User: A phenylalanine in a proline-rich loop stands out in this site on MOB kinase activator 3A-like. How does a 92-residue minibinder meet it?

Target: MSFVDFYNRINLIYGTISDVCTEASCPVMSGGPKYEYYWADGEKYKKPTALSAPMYISTLMDWVDHQVNDENIFPPNSDDPFPKNFLSIVKNILKRLFRVFVHVYIHHFEKIVSLGAEAHINQCYKHFYHFVTEFDLIEKRELNPLKDMTMQLCG

Starting binder: MPFKIKTFEDIKDFLNYFVRESGGDKEKAAKLIKEAEEEAKKAPDKIKEILLNVLKKAKELLEEYSGPSLQAAFAIYFDVFLYNVEEKLKKQ

Here is the predicted structure of the unmutated complex.
Amino acid sequence: MSFVDFYNRINLIYGTISDVCTEASCPVMSGGPKYEYYWADGEKYKKPTALSAPMYISTLMDWVDHQVNDENIFPPNSDDPFPKNFLSIVKNILKRLFRVFVHVYIHHFEKIVSLGAEAHINQCYKHFYHFVTEFDLIEKRELNPLKDMTMQLCG
Amino acid sequence: MPFKIKTFEDIKDFLNYFVRESGGDKEKAAKLIKEAEEEAKKAPDKIKEILLNVLKKAKELLEEYSGPSLQAAFAIYFDVFLYNVEEKLKKQ
């Protein structure tokens, strides 16, 4: 239960609170006042672009789905080589998925609690945190937005 | 290693074991790959094909990475590989 499972669980968690994450409530993708996230993918968004949280997260989740199903990144056949930057691509995916946790925890935690989903998101985040730290897949500076909460949950 | 690999679930169990047991050690990973290739000869044709395919990709990762990076690459690739194979089986 790891990489693909994190994508699926994060997608489900966001889905439960997506009705309160709107263009009006979250006009810029953020993790509190200190952290604003800009999207770039080298295609539709060639320059870092400020998107609303719902647009950013929708774009991100679609992008991750495409990465996971891209046979040039994750070759299913023995004849197809790995890309030279395979692990860098994976680290970028995980870094971006972490931002969904950041936004949900900081801006929508009250909704999570009201739905009785606090234990579920905490368990998912704890597993994600332990996975990425075990393999050094996300820089410590990227984890800063949730540093205090992480210390409380993961000790 | 008394792994009898006859089903897709056996492949999943073996690959999880592989990541833990090899621990990013190239020699341990190479030994496990050779043992699994021998076990694949005894498997049903469809299972043999799946297992040999993932083992060949594991050899490629073994050539590119070492230590913690190698273990991470195994863990991540095997997870995506298994997901994709399982999705194809559901569509059957």
């Amino acid at each position: 239960m790891s990489f693909v499972d994190f994508y699926n669980r994060i997608n489900l968690i966001y889905g439960t609170i997506s009705d309160v994450c709107t263009e009006a409530s979250c006009p810029v993708m953020s993790g509190g006042p200190k952290y604003e996230y800009y999207w770039a993918d080298g295609e539709k968004y060639k320059k870092p672009t400020a998107l609303s949280a719902p647009m950013y997260i929708s774009t991100l989740m679609d992008w991750v789905d495409h990465q996971v199903n891209d046979e040039n990144i994750f070759p299913p056949n023995s004849d197809d080589p790995f890309p030279k930057n395979f692990l860098s691509i994976v680290k970028n995916i995980l870094k971006r998925l972490f931002r969904v946790f950041v936004h949900v925890y900081i801006h929508h935690f009250e909704k999570i609690v009201s739905l009785g989903a606090e234990a579920h998101i905490n368990q998912c985040y704890k597993h994600f945190y332990h996975f990425v730290t075990e393999f050094d897949l996300i820089e410590k500076r990227e984890l800063n937005p949730l540093k205090d909460m992480t210390m409380q949950l993961c000790g | 290693m008394p792994f009898k690999i006859k089903t897709f679930e056996d492949i999943k169990d073996f690959l999880n074991y592989f990541v833990r047991e090899s621990g990013g050690d190239k020699e341990k990973a190479a030994k496990l790959i050779k043992e699994a290739e021998e076990e694949a000869k005894k498997a049903p044709d469809k299972i043999k094909e799946i297992l040999l395919n993932v083992l060949k990709k594991a050899k490629e990762l073994l050539e590119e990475y070492s230590g913690p990076s190698l273990q991470a690459a195994f863990a991540i690739y095997f997870d995506v590989f298994l997901y994709n194979v399982e999705e194809k089986l559901k569509k059957q």

Reply: That residue, the target's Phe82, lies against binder helices 3 and 4. Helix 4 also reaches the target's N-terminus and hydrophobic residues on its helices. Every structure and outcome here is computed, with no experimental confirmation. Each mutant is compared with the parent sequence, the best design up to that point.

User: What happens with Y65E, A75I, D79H and N84V together?

Reply: The mutant ranks far lower, and the model cannot place it reliably. In the parent, Asp79 of helix 4 hydrogen-bonds to the target's Ser2 and the backbone of Phe3 and Val4, while the loop residue Tyr65 bonds to the backbone of target Leu87. Losing these probably matters more than altering the peripheral Ala75 and Asn84, but no replacement is isolated.

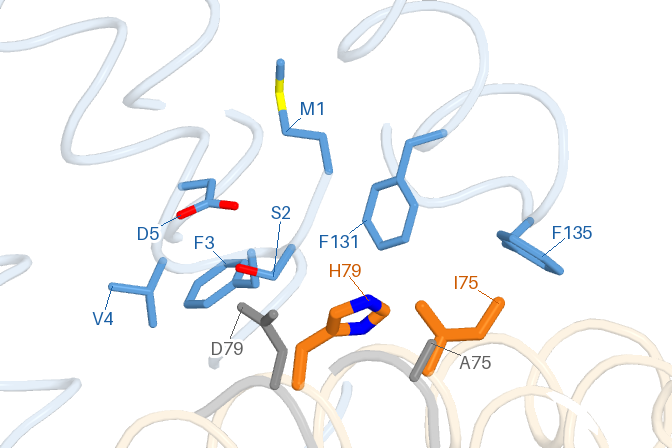
D79H and A75I near target Ser2, Phe3, Val4 and Phe135, with old side chains gray, new ones orange and target residues blue. These views use one predicted model apiece and draw its polar contacts as dashes; the description keeps to bonds found in a majority of the models.

User: And L61Q, Y65F, A72S and D79N?

Reply: Predicted affinity is far lower, again without a trustworthy pose. Binder Leu61 and Ala72, which lie against target phenylalanines, turn polar, and Tyr65 loses its hydroxyl. Asn79 lacks the charge that suits backbone NH groups at the start of a target helix. Any of these could contribute.

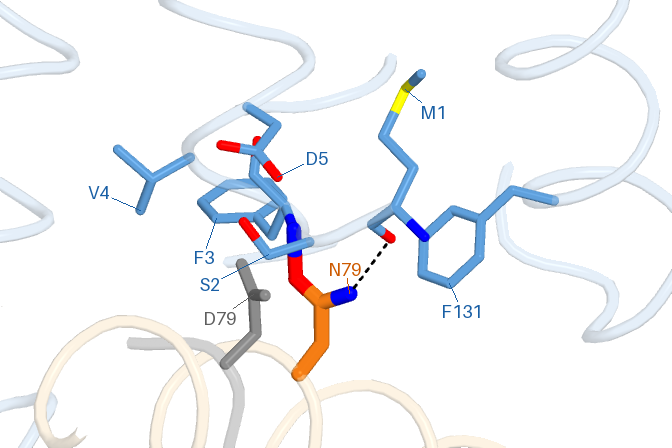
D79N beside target Ser2, Phe3 and Val4.

User: What does N84K do, on helix 4?

Reply: Computed binding goes up, and this becomes the parent sequence. Asn84 only grazes target Val68 and Asn69, whereas lysine hydrogen-bonds to the backbone of target Val68 and Phe74. Its length and charge presumably suit those carbonyls, outweighing contacts lost at binder Leu61 and Tyr65.

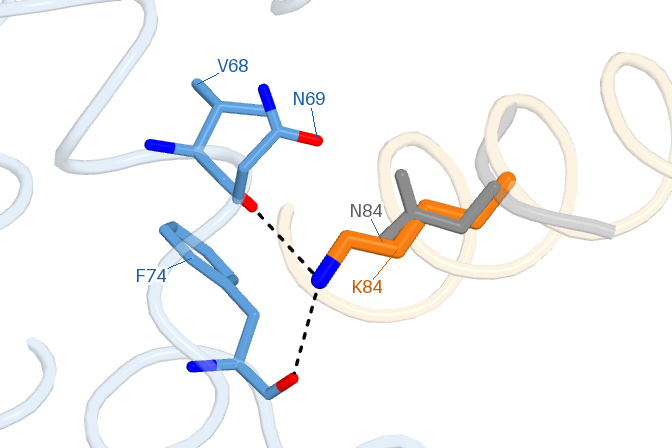
N84K with target Val68, Asn69 and Phe74.

User: How about Y77W, on the same helix?

Reply: It scores below the parent. Tyr77 rests against target Phe74, Pro75 and Phe82 and hydrogen-bonds to the Pro75 backbone. Tryptophan meets Phe82 and Phe86 but gives up the rest, suggesting that a larger ring cannot make up for a well-placed hydroxyl.

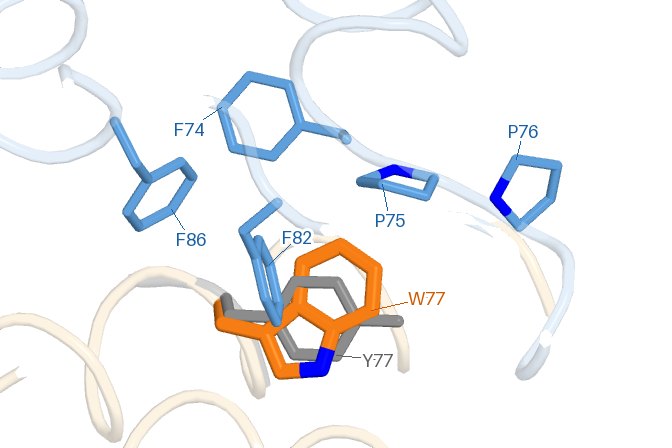
Y77W among target Phe74, Pro75, Phe82 and Phe86.

User: What about K57R on helix 3, with I76M on helix 4?

Reply: The pair is predicted to bind more weakly. Arginine keeps the lysine's loop contacts and adds a bond to the backbone of target Asn77, while methionine extends to target Phe86, Leu94 and Phe131. However, binder Asn53 loses its backbone bonds to target Pro76 and Ser78, so the longer side chains may disturb the fit.

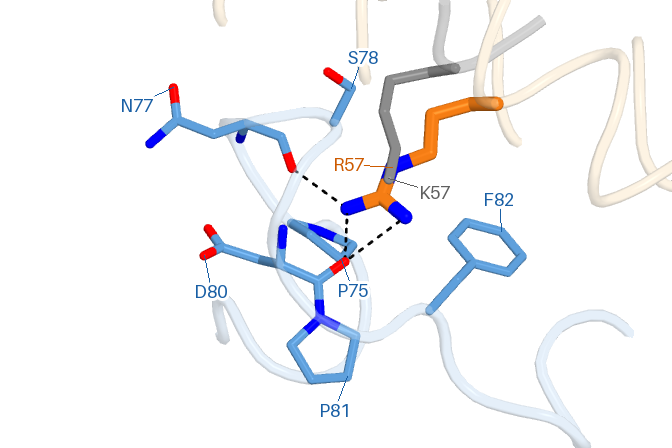
K57R beside target Pro75, Asn77, Ser78, Asp80 and Phe82.

User: Where do A72V and V80Q lead?

Reply: Far down the ranking, with no dependable model of the complex. In the parent's helix 4, Ala72 sits against target Phe135, and Val80 against target Phe3 and Phe74. Valine may crowd the first spot, and glutamine may bury a polar amide in the second.

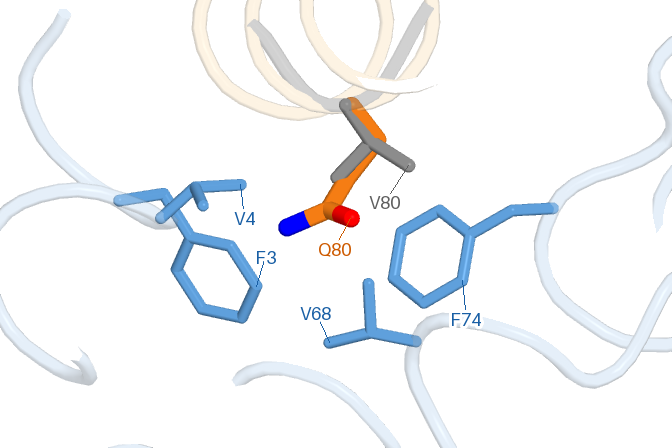
V80Q, laid onto the earlier design's pose, near target Phe3, Val68 and Phe74.

User: What is the effect of Y77E?

Reply: Computed binding goes down sharply. Glutamate retains only the contact with target Phe82, and binder Lys57 loses its bond to the backbone of target Asp80. A carboxylate cannot donate a hydrogen bond to the Pro75 carbonyl and is probably costly among aromatic rings.

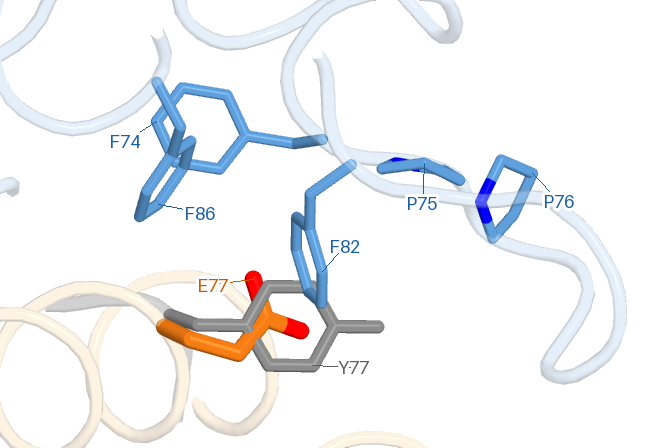
Y77E facing target Phe74, Pro75 and Phe82.

User: How do E60Q on helix 3 and F74W on helix 4 fare?

Reply: They rank higher, and both are carried forward. Gln60 stays against target Phe82 and adds a hydrogen bond to the Ser78 backbone, plausibly because an amide can donate where glutamate cannot. Binder position 74 has no lasting target contact with either ring, but an indirect effect is possible. Binder Leu61 and Tyr65 also recover their lost contacts, while Lys84 lets go of target Phe74.

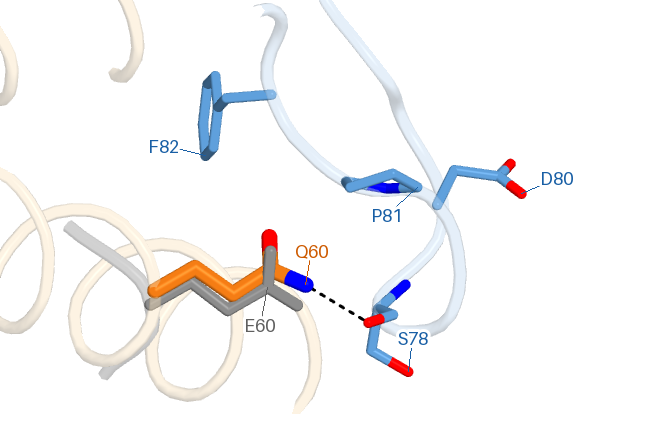
E60Q near target Ser78, Asp80 and Phe82.

User: What does L62A change, on helix 3?

Reply: The ranking stays about level, so the parent remains. Neither leucine nor alanine engages the target here, which probably explains the tolerance.

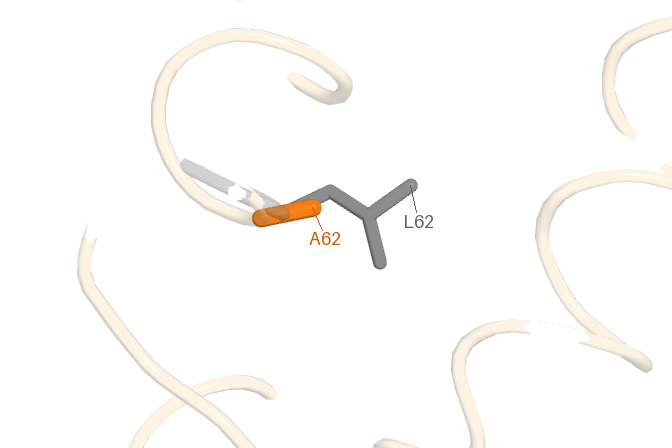
L62A, with no target residue close enough to be drawn.

User: And K46E on helix 3, with Y83K on helix 4?

Reply: Predicted affinity is essentially unchanged, and neither is kept. Position 46 stays clear of the target. Tyr83 touches target Met1 and Val4; lysine keeps Val4 and trades Met1 for a salt bridge with Asp5, which may be too exposed to add much.

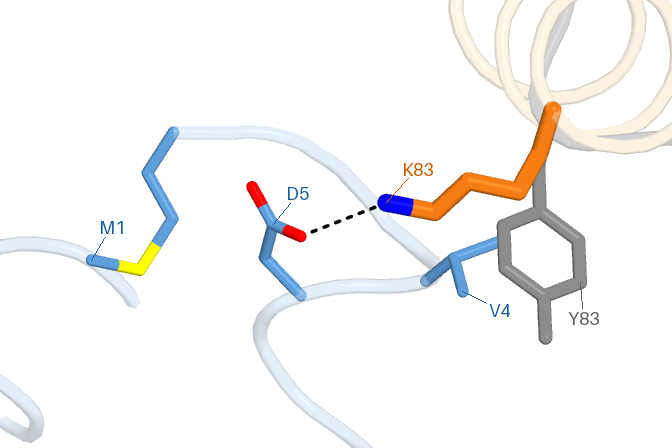
Y83K near target Met1, Val4 and Asp5.

User: How does helix 3 take N53E and K56S?

Reply: This mutant scores below the parent. Asn53 bonds to the backbone of target Pro76 and Ser78, and Lys56 leans on Ser78. Both new residues bond to Ser78, but the Pro76 link disappears, perhaps because glutamate has no side-chain donor for that carbonyl.

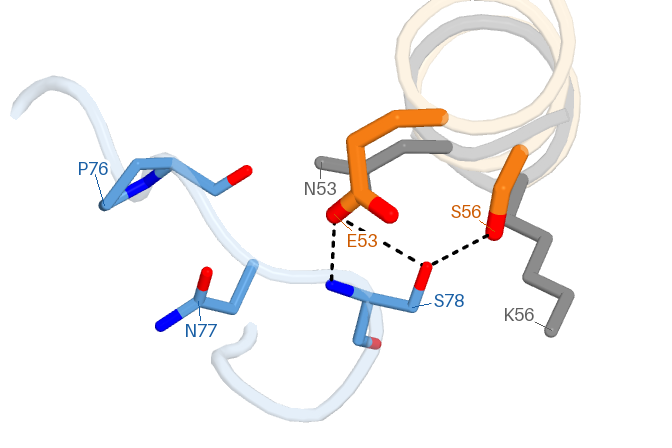
N53E and K56S beside target Pro76, Asn77 and Ser78.

User: What comes of N53K with Y77V?

Reply: The design is predicted to bind far more weakly. Lys53 holds target Ser78 only through its own backbone. Val77 touches target Phe82 and Phe86 but no longer reaches Phe74 or Pro75, and binder Lys57 loses its backbone bonds to the loop. The damage at position 77 echoes the earlier mutants, though Lys53 may share the blame.

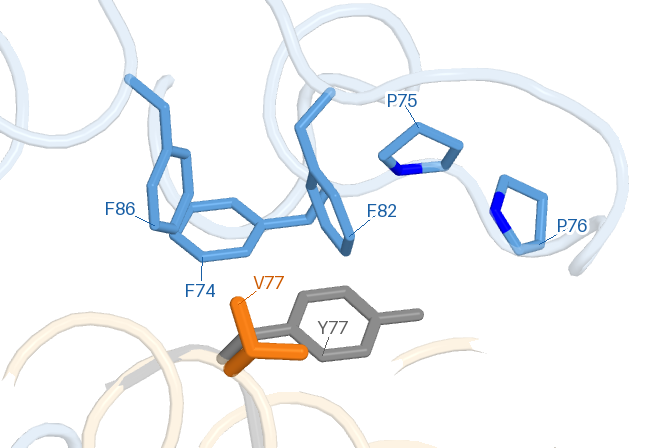
Y77V among target Phe74, Pro75, Phe82 and Phe86.

User: And K57R combined with V80E?

Reply: It ranks far lower, and its position on the target is uncertain. Glu80 would put a charge where valine meets target Phe3, Val68 and Phe74. That seems the likelier cause, since the earlier Arg57 mutant still docks, but neither replacement is tested alone.

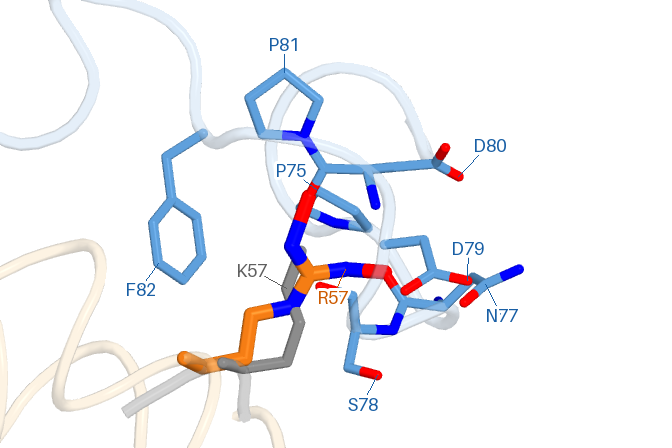
K57R by target Pro75, Asn77, Ser78, Asp80 and Phe82.

User: What does Y83K do by itself?

Reply: It scores about level with the parent, which stays. Lysine keeps target Val4, loses Met1 and this time forms no salt bridge. The binder's aromatic ring appears dispensable here.

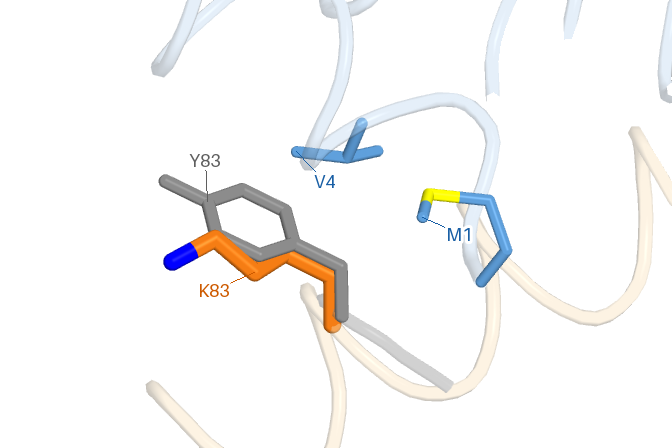
Y83K with target Met1 and Val4.

User: What about L62A, E64N, Y83K and K84R together?

Reply: Predicted affinity is higher, and all four enter the parent sequence. Arg84 keeps the lysine's bond to the backbone of target Val68, and also bonds to the Phe74 backbone and lies against that residue. Its broad guanidinium group is a plausible source of the gain, since L62A and Y83K are neutral alone and position 64, on helix 3, stays off the target. Still, K84R is not isolated.

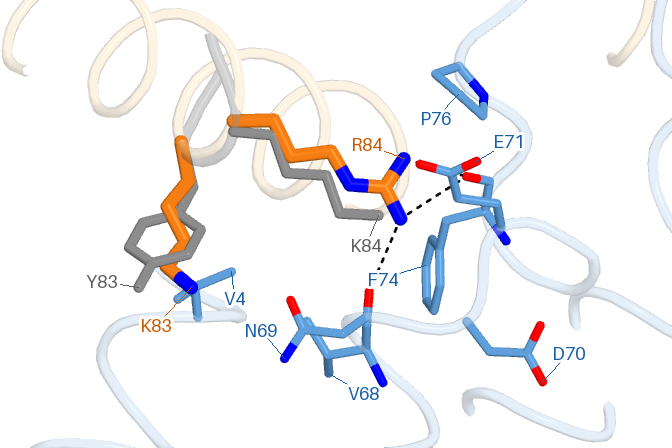
K84R and Y83K near target Val4, Val68 and Phe74.

User: How do K56R and I76F compare with that?

Reply: Computed binding goes down. Arg56 touches target Ser78 as lysine does. The new Phe76 keeps target Phe3 and Val90 but exchanges Phe131 and Leu137 for Phe74, Ile93 and Leu94. Binder Val80 loses target Phe3, so the ring may be too bulky for this patch.

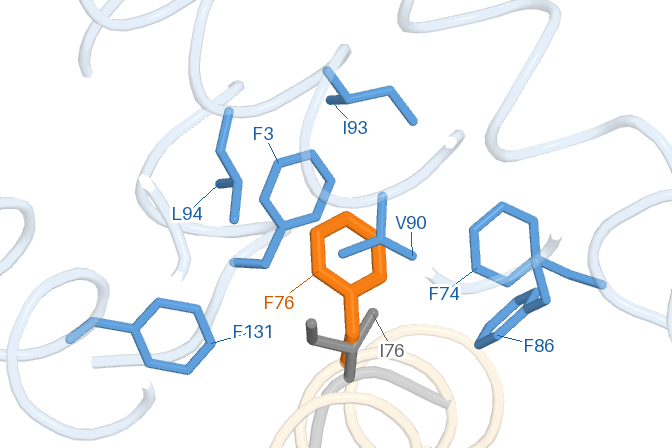
I76F among target Phe3, Phe74, Val90, Ile93, Leu94 and Phe131.

User: What happens with K56N, L61K, Y65E and R84F?

Reply: The mutant scores far below the parent. Asn56 only brushes target Ser78, Lys61 loses target Phe86, and Glu65 abandons target Leu87. Phe84 cannot donate the arginine's hydrogen bonds. A new salt bridge between binder Arg20 and target Glu134 apparently does not offset these combined losses.

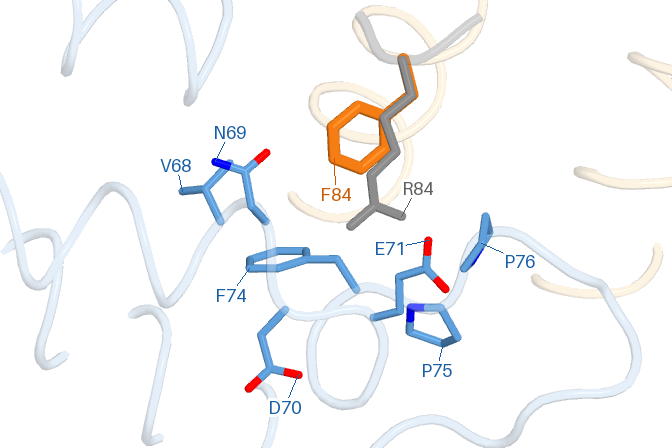
R84F near target Val68 and Phe74.

User: Which design is best overall?

Reply: The one with E60Q, L62A, E64N, F74W, Y83K and N84R relative to the start. It ranks far higher than the starting binder, and its interface is predicted with confidence.

Final binder: MPFKIKTFEDIKDFLNYFVRESGGDKEKAAKLIKEAEEEAKKAPDKIKEILLNVLKKAKQLAENYSGPSLQAAWAIYFDVFLKRVEEKLKKQ

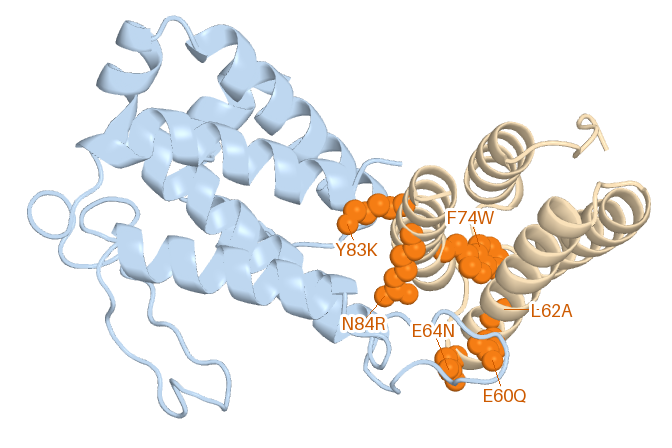
The final complex, with the target pale blue, the binder pale orange and side chains that differ from the start as orange spheres.

User: What does this target want from a binder?

Reply: The predictions favor close hydrophobic packing ringed by hydrogen bonds to the target's backbone. The clearest single-replacement evidence supports binder Tyr77, which combines aromatic packing with a bond to target Pro75, and a long, positively charged donor at position 84 for the carbonyls of target Val68 and Phe74.

Combined mutants point to medium-sized aliphatic residues at binder positions 61, 76 and 80, facing the target's phenylalanines, and to small Ala72 against target Phe135. They also favor binder Asn53, Lys57 and Gln60 along the loop around target Ser78, Tyr65 at target Leu87, and Asp79 at the target's N-terminus. Binder positions 46, 62 and 83 tolerate the replacements tried.

The predictions argue against charged or polar groups in the hydrophobic patch, extra bulk at positions 76 and 77, and trading backbone hydrogen bonds for additional packing.